User: How does a nanobody hold a surface that is greasy in the middle and charged around the rim? That is the problem at this site on a BTB domain-containing protein from Caenorhabditis nigoni. Bulky apolar side chains there want to be covered, while nearby lysines, arginines and an aspartate want polar or oppositely charged partners.
Target sequence: MTDLVKLNVGGTIFQTSKSTLTKFDGFFKTLLETGISVTKDDSDAVFIDRSPKNFEKVLDFMRDGDVALPESPENVKEIQKEAQFYLLEGLVKLCISKPEVQKKSFLVDSNDELGRFIAESKKNAVLVVFYESGRDTVSEIVAKALMLCGDKVDVCFKPCEEKQWSGCIFHDKINNQTSNGVDLNGIRKIISSFIGNSDNS
Starting nanobody: QVQLVESGGGLVQAGGSLRLSCAASGSISINGLWGWYRQAPGKQRELVAAIKRGVAPAYADSVKGRFTLSRDNAKNTVYLQMNSLKPEDTAVYYCNVRDFSDYWGQGTQVTVSS

This is the structural model for those sequences.
Amino acid sequence: MTDLVKLNVGGTIFQTSKSTLTKFDGFFKTLLETGISVTKDDSDAVFIDRSPKNFEKVLDFMRDGDVALPESPENVKEIQKEAQFYLLEGLVKLCISKPEVQKKSFLVDSNDELGRFIAESKKNAVLVVFYESGRDTVSEIVAKALMLCGDKVDVCFKPCEEKQWSGCIFHDKINNQTSNGVDLNGIRKIISSFIGNSDNS
Amino acid sequence: QVQLVESGGGLVQAGGSLRLSCAASGSISINGLWGWYRQAPGKQRELVAAIKRGVAPAYADSVKGRFTLSRDNAKNTVYLQMNSLKPEDTAVYYCNVRDFSDYWGQGTQVTVSS
């Protein structure tokens, strides 16, 4: 009884256990484990102003640590956006690890591809992360970058021969800043120096 | 690397009001959870209020109706408006942000005299 949690996601009621919602770091774990009373709607549910379309996939990931993804890259991207909203790093990693998504969305292999990616971006800035060729752990950094700034900048990843990760940001198609040894704090620093104080817009 | 800076604390008489501010010095995910915590001498730190995009702000029962949490997205800042203050509200108030990292401010003292 006390472990049952009712959620109203965009008008659709979902029920699950507190243990499911707190299994992984993210929005639900932080909110539920801090003991705060969340405002409930008329159905005695926590209202979340998001589409319910993919929420069952989100719940299944929290239940099992894995979930089957649809074949369409476009549908996978929809699930990825919900994972970013709920701050579920593991689900973002699952979505971006599909070859069709990586190939189409943010991996560039050459300077010509990089130049095209930057030129075609419709956002104010492009974050480029250079990673050591042959590593298979790029998904962790990509997932965190997307969770941090994917709504504001386009993010791409390019393999290089250097043994350290590095990153740079292009604002108005011009390289404005480079950082070596890119980690999450480095990404936050690069982003804040060219976009100013972040907001939800 | 991200720093959270609280301001707006001070000494106030019971029944009075204060407005706390917390500003972040670096990028925080727009889907991050912002919270205010407080810690009175000899007591455990407790969550007072939290706000996240897409969800109504949440409050501890002890402050509900008296405190209001709001977010100014353009300034990367959250505010805690504290009305009808009581001596029991005396504490150091800390700002917290959680996206996939956990950041804390240094704290601002609120003292409510009777």
């Amino acid at each position: 009884m006390t472990d049952l949690v009712k959620l109203n996601v965009g008008g659709t009621i979902f029920q699950t256990s507190k243990s499911t919602l707190t299994k992984f770091d993210g929005f639900f774990k932080t909110l539920l484990e801090t003991g705060i009373s969340v405002t409930k709607d008329d159905s005695d549910a926590v209202f979340i102003d998001r589409s319910p379309k993919n929420f069952e996939k989100v719940l299944d990931f929290m239940r099992d640590g894995d979930v089957a993804l649809p074949e369409s890259p476009e549908n996978v991207k929809e699930i990825q956006k919900e994972a970013q909203f709920y701050l579920l790093e593991g689900l973002v990693k699952l979505c971006i690890s599909k070859p069709e998504v990586q190939k189409k969305s943010f991996l560039v292999d050459s300077n010509d591809e990089l130049g095209r990616f930057i030129a075609e971006s419709k956002k104010n800035a492009v974050l480029v992360v250079f990673y050591e060729s042959g590593r298979d752990t790029v998904s962790e950094i990509v997932a965190k970058a997307l969770m941090l700034c994917g709504d504001k900048v386009d993010v791409c990843f390019k393999p290089c021969e250097e043994k350290q990760w590095s990153g740079c940001i292009f604002h108005d198609k011009i390289n404005n800043q480079t950082s070596n040894g890119v980690d999450l704090n480095g990404i936050r620093k690069i982003i804040s120096s060219f976009i100013g104080n972040s907001d939800n817009s | 690397q991200v720093q959270l800076v609280e301001s707006g604390g001070g000494l106030v008489q019971a029944g009075g009001s204060l407005r706390l501010s917390c500003a972040a010095s670096g990028s925080i995910s727009i889907n991050g959870l912002w919270g205010w915590y407080r810690q009175a001498p000899g007591k455990q730190r407790e969550l007072v209020a939290a706000i996240k995009r897409g969800v109504a702000p949440a409050y501890a029962d002890s402050v509900k109706g008296r405190f209001t949490l709001s977010r100014d997205n353009a300034k990367n800042t959250v505010y805690l408006q504290m009305n009808s203050l009581k001596p029991e509200d005396t504490a150091v108030y800390y700002c917290n942000v959680r996206d996939f990292s956990d950041y804390w401010g240094q704290g601002t003292q609120v003292t409510v005299s009777s």
What does the starting design already do there?

Expert: Its first two binding loops, CDR1 and CDR2, cover the target's F27, I36, I48 and F85, while CDR3 sets F100 among K144, M147, L148, L184 and R188. Charge is used too: the binder's R53 pairs with the target's D151, and its D99 with the target's R188. Both chains are numbered sequentially from the first residue shown. Everything here, structures and outcomes alike, is a structural model's likely but unverified prediction, not a measurement.

User: Take a first candidate, I30H/G54I. I30 is in CDR1 and G54 in CDR2. What happens?

Expert: It scores far below the starting design, which stays the running best. Before the change, I30 rests against the target's D151, and G54 pairs backbone to backbone with D49. With both edits in place, the model can't settle on how the nanobody sits, so there are no new contacts to read. A bulky side chain replacing glycine may disturb that close backbone pairing, but the two edits aren't separated, so neither can be blamed alone.

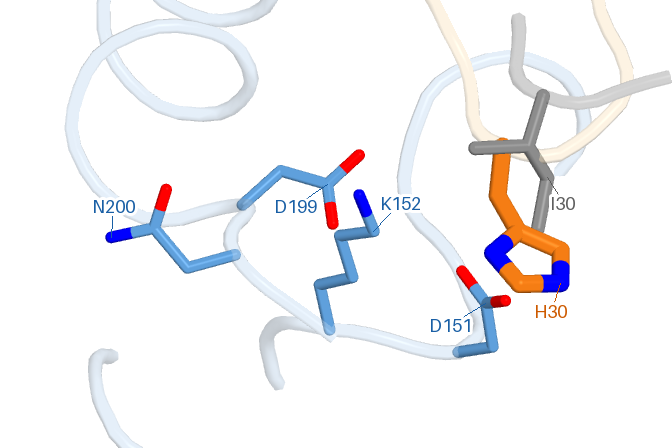
Close-up of I30H near D151, K152, D199 and N200 of the target, with the old side chain gray, the new one orange and the target's residues blue. Dashes in these pictures mark polar contacts in a single prediction; the description keeps to bonds found in a majority of the models.

User: And I28V, a small trim in CDR1?

Expert: The modelled interaction is essentially unchanged, and the edit isn't carried forward. I28 only grazes the target's L148 and R188, and V28 does the same. Both side chains are apolar and differ little in size, which probably explains why so little changes.

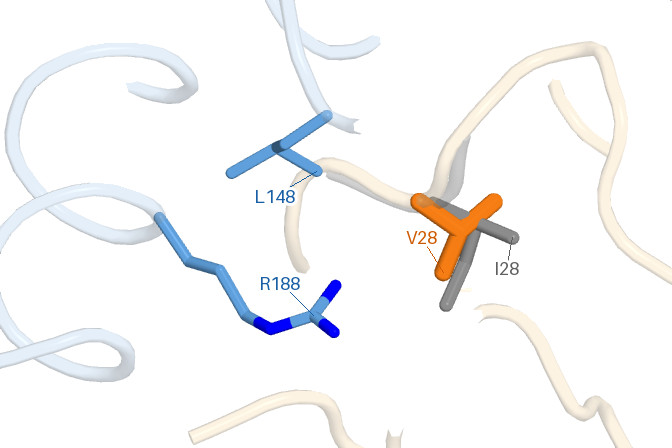
Close-up of I28V beside L148 and R188 of the target.

User: Next is G54P/S101R, which pairs the CDR2 glycine with a serine in CDR3.

Expert: This candidate is predicted to bind far more weakly, so the starting design remains the running best. G54 had its backbone pairing with D49, while S101 lay only lightly against R188. Afterwards the model finds no dependable placement. Two reasons are plausible: proline has no backbone NH to offer, and R101 brings a positive charge toward the target's own R188. The result can't say which matters more.

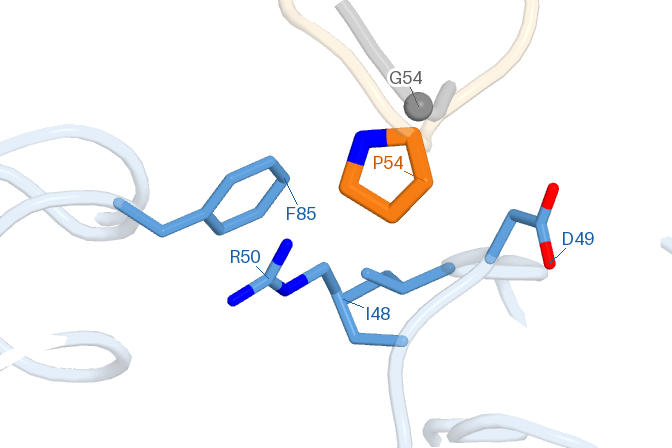
Close-up of G54P, laid onto the earlier design's placement, with I48, D49, R50 and F85 of the target.

User: What about R53P alone, also in CDR2?

Expert: It scores far below the running best and is dropped. R53 has a mixed position, close to the target's like-charged R50 but in a salt bridge with D151. P53 relieves the first and forfeits the second, leaving only a faint touch on F85. Because this edit stands alone, the inference is fairly direct: the attraction to D151 seems to outweigh the repulsion from R50.

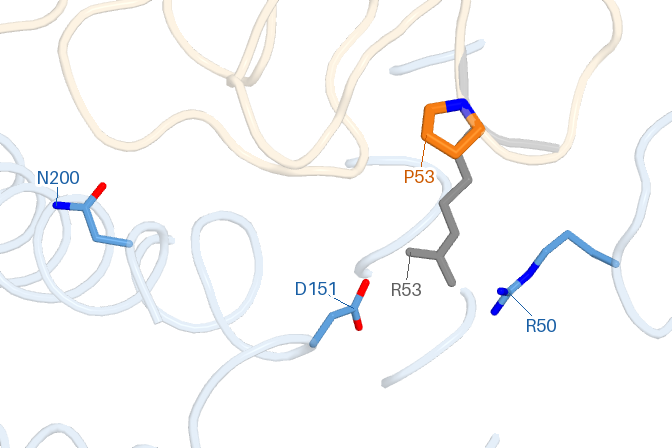
Close-up of R53P with R50, D151 and N200 of the target.

User: Now L33I, in CDR1. The two side chains have the same atoms, just branched differently.

Expert: Here the modelled interaction gets stronger, and L33I joins the running best. L33 touches only the target's T30; I33 reaches F27 and L87 as well. The binder's D61 loses its hydrogen bond to S37, so the gain comes despite a polar loss. The likely reason is the extra apolar contact.

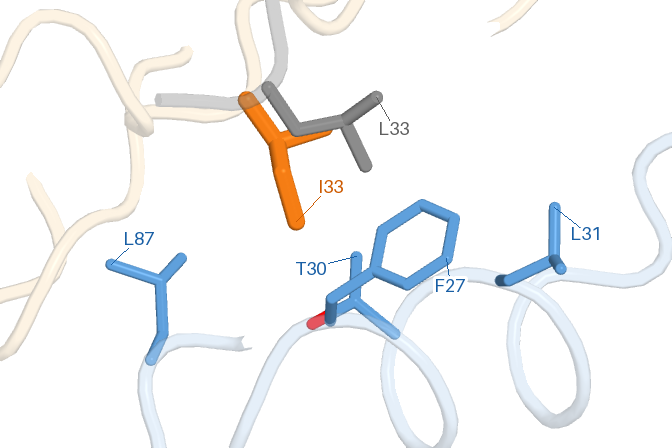
Close-up of L33I among F27, T30, L31 and L87 of the target.

User: On that background, consider A56P/F100M, one edit in CDR2 and one in the large aromatic of CDR3.

Expert: The candidate scores about level with the running best, so neither edit is kept. P56 holds on to T39 and adds F47. M100 keeps M147 and L148 but lets go of K144, L184 and R188. Elsewhere, D61 regains its bond to S37, and S27 trades packing against S192 for a backbone hydrogen bond to it, while V2 leaves R188. Gains and losses may roughly cancel.

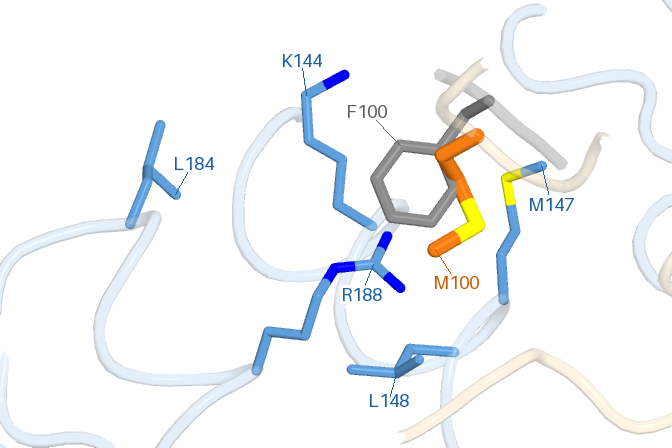
Close-up of F100M with K144, M147, L148, L184 and R188 of the target.

User: D99N removes a negative charge from CDR3. Does the salt bridge matter?

Expert: Less than one might expect: the prediction stays about the same, and D99 stays in the running best. D99 pairs with the target's R188, whereas N99 merely brushes L87, M147 and L148. The whole nanobody also shifts, with V2 moving from R188 to I195 and S27 picking up K152 and a backbone pairing with I195. Those new contacts may compensate for the lost charge pair.

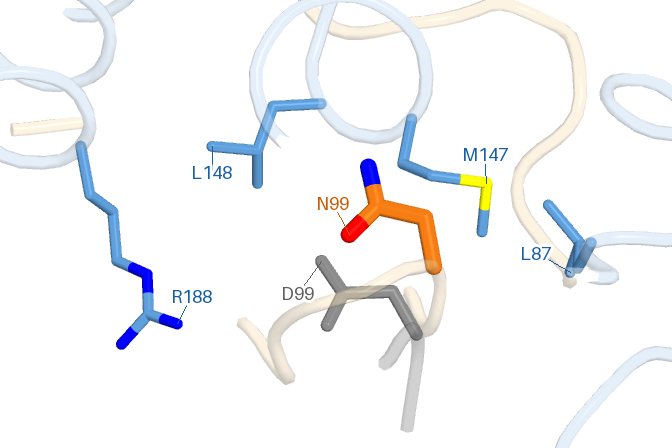
Close-up of D99N with L87, M147, L148 and R188 of the target.

User: How does G26V/Y59L do, with one edit at the start of CDR1 and one at the end of CDR2?

Expert: No real change is predicted, and the running best stands. G26 hardly meets the target's R188 and S192; V26 packs against R188 and K189. L59 keeps the same light touch on S37 that Y59 had. Meanwhile the binder's Y103 stops packing on R188, which may offset the contact gained at 26.

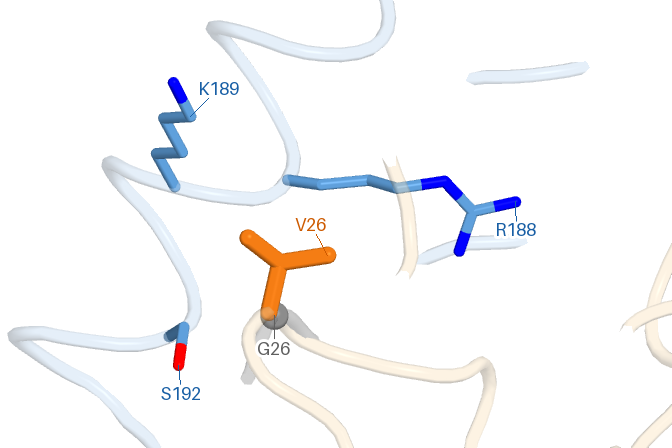
Close-up of G26V beside R188, K189 and S192 of the target.

User: Try I28W/A56T. Could a large aromatic at 28 cover more of the surface?

Expert: It doesn't appear to: this candidate is predicted to bind far more weakly and is set aside. W28 gains a backbone hydrogen bond to K152, T56 still packs on T39, and Y59 and D61 both bond with S37. Against that, V2 leaves R188, S27 leaves S192 and F100 leaves K144. Tryptophan's bulk may be pushing neighbours away, though the paired edit leaves this open, and the contacts alone don't account for so large a drop.

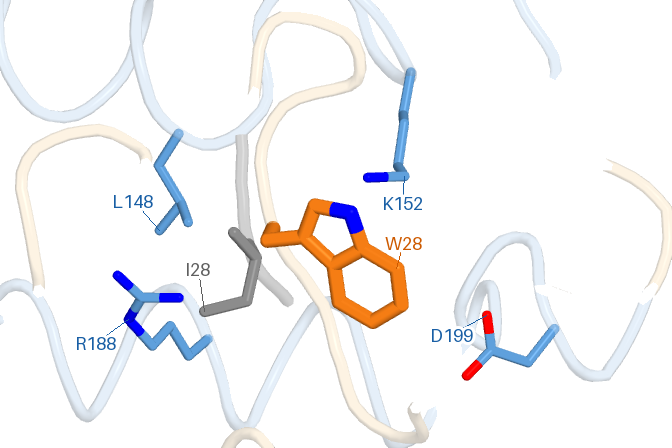
Close-up of I28W with L148, K152, R188 and D199 of the target.

User: Then S29T/K52N, two polar-for-polar swaps in CDR1 and CDR2.

Expert: The candidate falls far below the running best, which is unchanged. S29 hydrogen-bonds to the backbone of M147 and packs on L148. K52 packs on F27 and F85 and bonds to F85's backbone. After the swaps the model gives no trustworthy arrangement. N52 is shorter than lysine and may not span the same distance, but T29 changed at the same time, so the cause is unresolved.

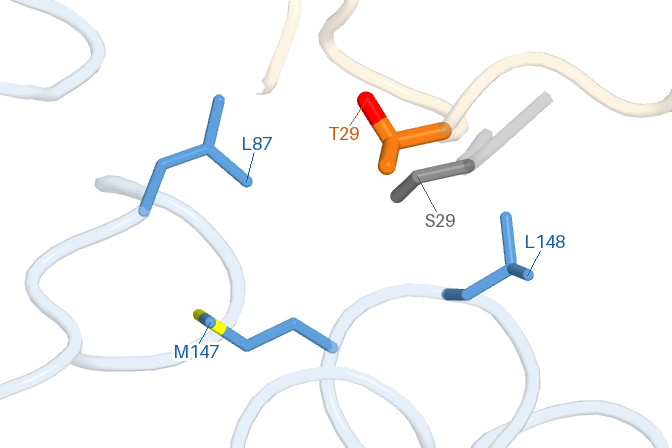
Close-up of S29T with L87, M147 and L148 of the target.

User: A50M/R98K puts a longer apolar side chain in CDR2 and swaps one positive charge for another in CDR3.

Expert: This one scores above the running best, and both edits are carried forward. A50 has no steady contact, while M50 packs on the target's L31 and I36. K98 stays on T30, as R98 did. D61 regains its hydrogen bond to S37, though A56 loses T39, A58 loses V38 and F100 loses R188. The new apolar contact at 50 is the likelier source of the gain, but the pair was never split.

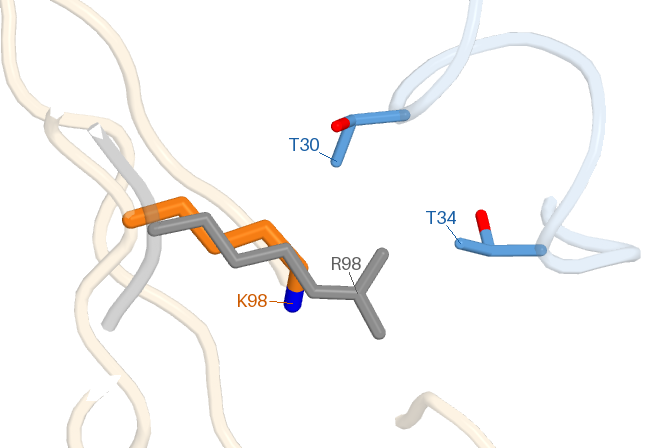
Close-up of R98K with T30 and T34 of the target.

User: With those in place, what does G26Y/K52Y do?

Expert: It is predicted to bind more weakly, so both edits are left out. Locally it looks harmless: Y26 gains packing on R188, K189 and S192, and Y52 keeps K52's contacts with F27 and F85, including the hydrogen bond to F85's backbone. The visible cost is at N31, which no longer packs on Q84 and F85. That may contribute, but the contacts don't fully explain the decline.

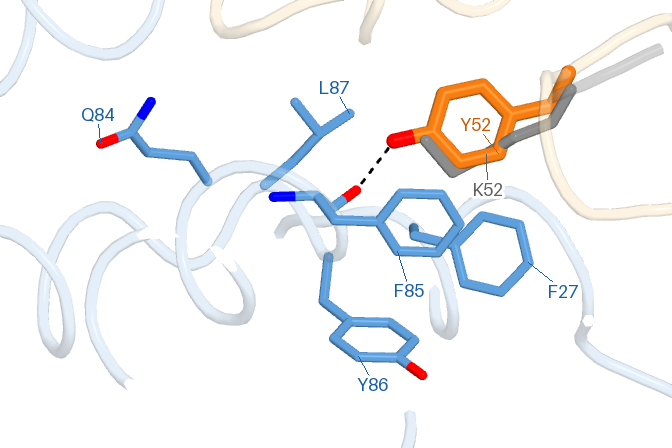
Close-up of K52Y with F27, Q84, F85, Y86 and L87 of the target.

User: S27Y/Y103S adds a tyrosine in CDR1 and removes one from CDR3. Is that a fair trade?

Expert: Better than fair: the modelled interaction gets stronger, and the pair joins the running best. S27 offered backbone hydrogen bonds to R188 and S192. Y27 keeps them and lays its ring against L148, C149, R188, I191 and I195. S103 gives up Y103's bond and packing with R188. Elsewhere, Q1 gains a backbone bond to N185, S29 one to L148's backbone, and F100 touches R188 again. The broad aromatic contact at 27 probably helps, although the edits came together.

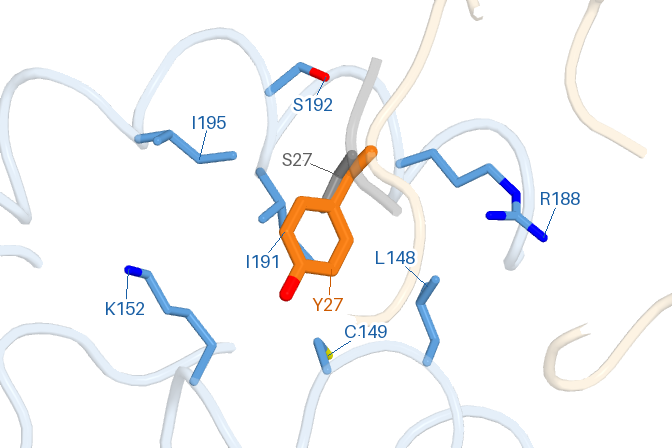
Close-up of S27Y with L148, C149, K152, R188, I191, S192 and I195 of the target.

User: Now N31L/V55P, in CDR1 and CDR2.

Expert: It scores far below the running best, which holds. N31 hydrogen-bonds to Q84's backbone and to D151, and packs on Q84 and F85; V55 packs on F27 and I48. With both changed, no reliable placement emerges. Leucine can't form N31's side-chain hydrogen bonds, a plausible part of the loss, but P55 may share the blame.

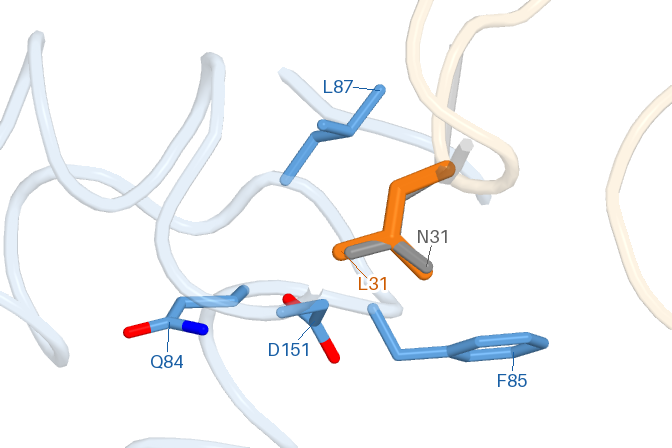
Close-up of N31L, laid onto the earlier design's placement, with Q84, F85, L87 and D151 of the target.

User: What about K98R/F100L, both in CDR3?

Expert: There is no meaningful difference in the prediction, and the running best keeps K98 and F100. R98 exchanges packing on T30 for a hydrogen bond to it. L100 still packs on K144, M147, L148 and L184, losing only R188. Charge is preserved at 98 and apolar character at 100, which may be why the pair is tolerated.

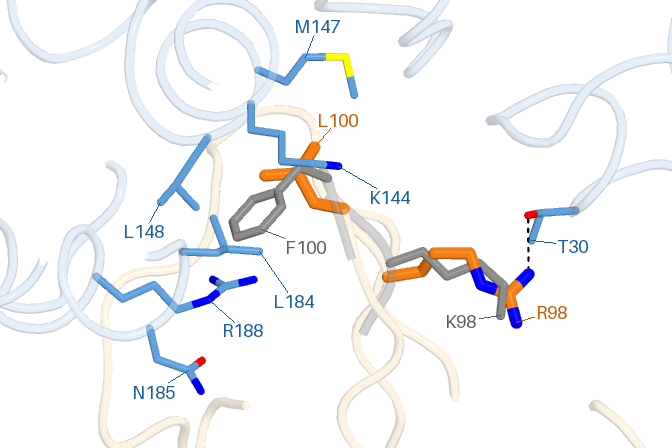
Close-up of F100L and K98R with T30, K144, M147, L148, L184, N185 and R188 of the target.

User: S101Y, then, on its own. The serine now hydrogen-bonds to R188.

Expert: The candidate is predicted to bind more weakly and isn't adopted. Y101 gives up that bond to pack on L184. Y27 gains K152, but S29 loses its bond to L148's backbone, and F100 comes away from L148 and R188. The larger side chain probably disturbs neighbours that were already well placed.

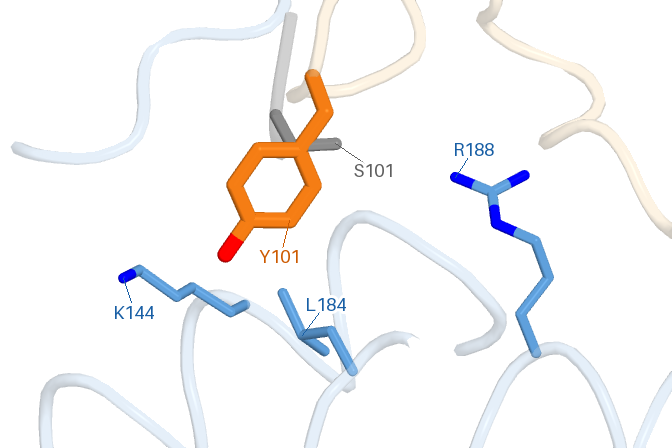
Close-up of S101Y with K144, L184 and R188 of the target.

User: G26A/N31S looks gentler, with two small side chains in CDR1.

Expert: Even so, it scores below the running best, and neither edit is kept. A26 touches S192 as faintly as G26 did. S31 loses N31's hydrogen bonds and only skims Q84, F85, L87 and D151. L47 also leaves T34, and K98 leaves T30. Serine is polar but shorter, so it may not reach as asparagine does; position 26 shows no contact change to blame.

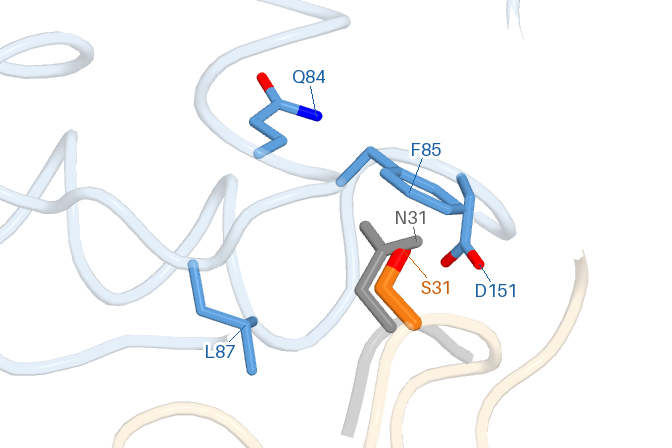
Close-up of N31S with Q84, F85, L87 and D151 of the target.

User: And Y27Q/F100V, which takes an aromatic from CDR1 and another from CDR3?

Expert: The predicted strength is about the same, so the running best is retained. Q27 keeps backbone hydrogen bonding to R188 and packs on R188, I191 and S192, but loses L148, C149 and I195. V100 holds K144, M147, L148 and L184 without R188. S29 also loses its bond to L148's backbone. The contacts that survive may be enough, so neither ring looks indispensable in the model.

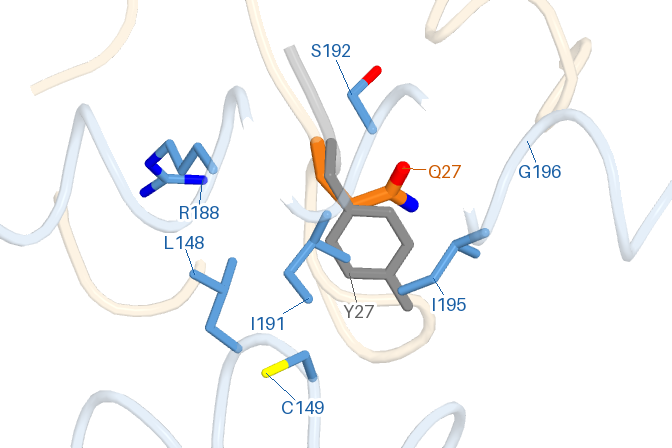
Close-up of Y27Q with L148, C149, R188, I191, S192, I195 and G196 of the target.

User: Which design comes out best overall, and how does it compare with the start?

Expert: The best is the running best that carries S27Y, L33I, A50M, R98K and Y103S. It is predicted to bind far more tightly than the starting design, and the model is confident in its interface, though real binding remains untested.
Best design: QVQLVESGGGLVQAGGSLRLSCAASGYISINGIWGWYRQAPGKQRELVAMIKRGVAPAYADSVKGRFTLSRDNAKNTVYLQMNSLKPEDTAVYYCNVKDFSDSWGQGTQVTVSS

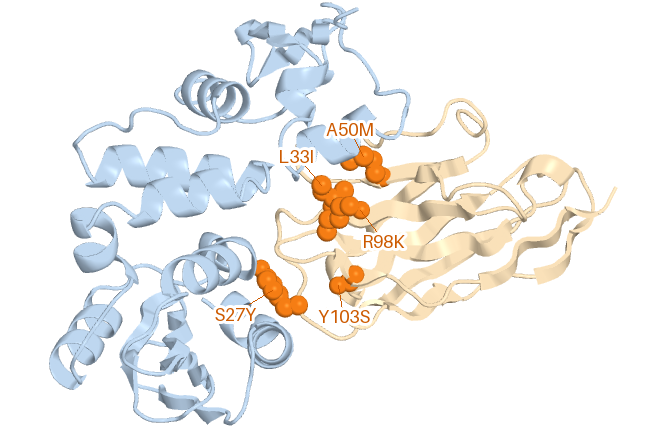
The whole final complex, with the target pale blue, the binder pale orange and the side chains that differ from the start shown as orange spheres.

User: So what does this target want from a binder?

Expert: The predictions favor apolar side chains over the greasy centre. I33 is the clearest case, since its edit was tried alone; it covers F27, T30 and L87. M50 adds L31 and I36, with the caveat that it arrived alongside R98K. V55 sits on F27 and I48, but its only replacement, proline, came with N31L. At 100, phenylalanine makes the widest contact, yet methionine, leucine and valine all held level in paired edits, so an apolar side chain seems to matter more than a ring.

Around that centre, polar groups need to be matched. R53 is the best supported, because removing it alone costs a great deal; keep a positive charge facing D151. N31 is worth keeping for Q84 and D151, as both replacements did worse, though each had a partner. K52 and S29 also make bonds worth preserving, on less certain evidence. A positive charge at 98 suits T30 in either form. D99's salt bridge with R188 looks replaceable.

Y27 offers broad contact with L148, I191 and I195, but glutamine held level there in a paired edit, so keeping the backbone bonds to R188 may count for as much. Keep S101 small: tyrosine alone weakened the prediction, and arginine was in a pair that failed. Leave G54 as glycine, since both pairs that replaced it lost any dependable placement. Be wary of bulk at 28, where valine was neutral but tryptophan, in a pair, did far worse. At 26, no substitution helped. The broad lesson is to fill the apolar gaps without disturbing the polar contacts that already hold the loops in place.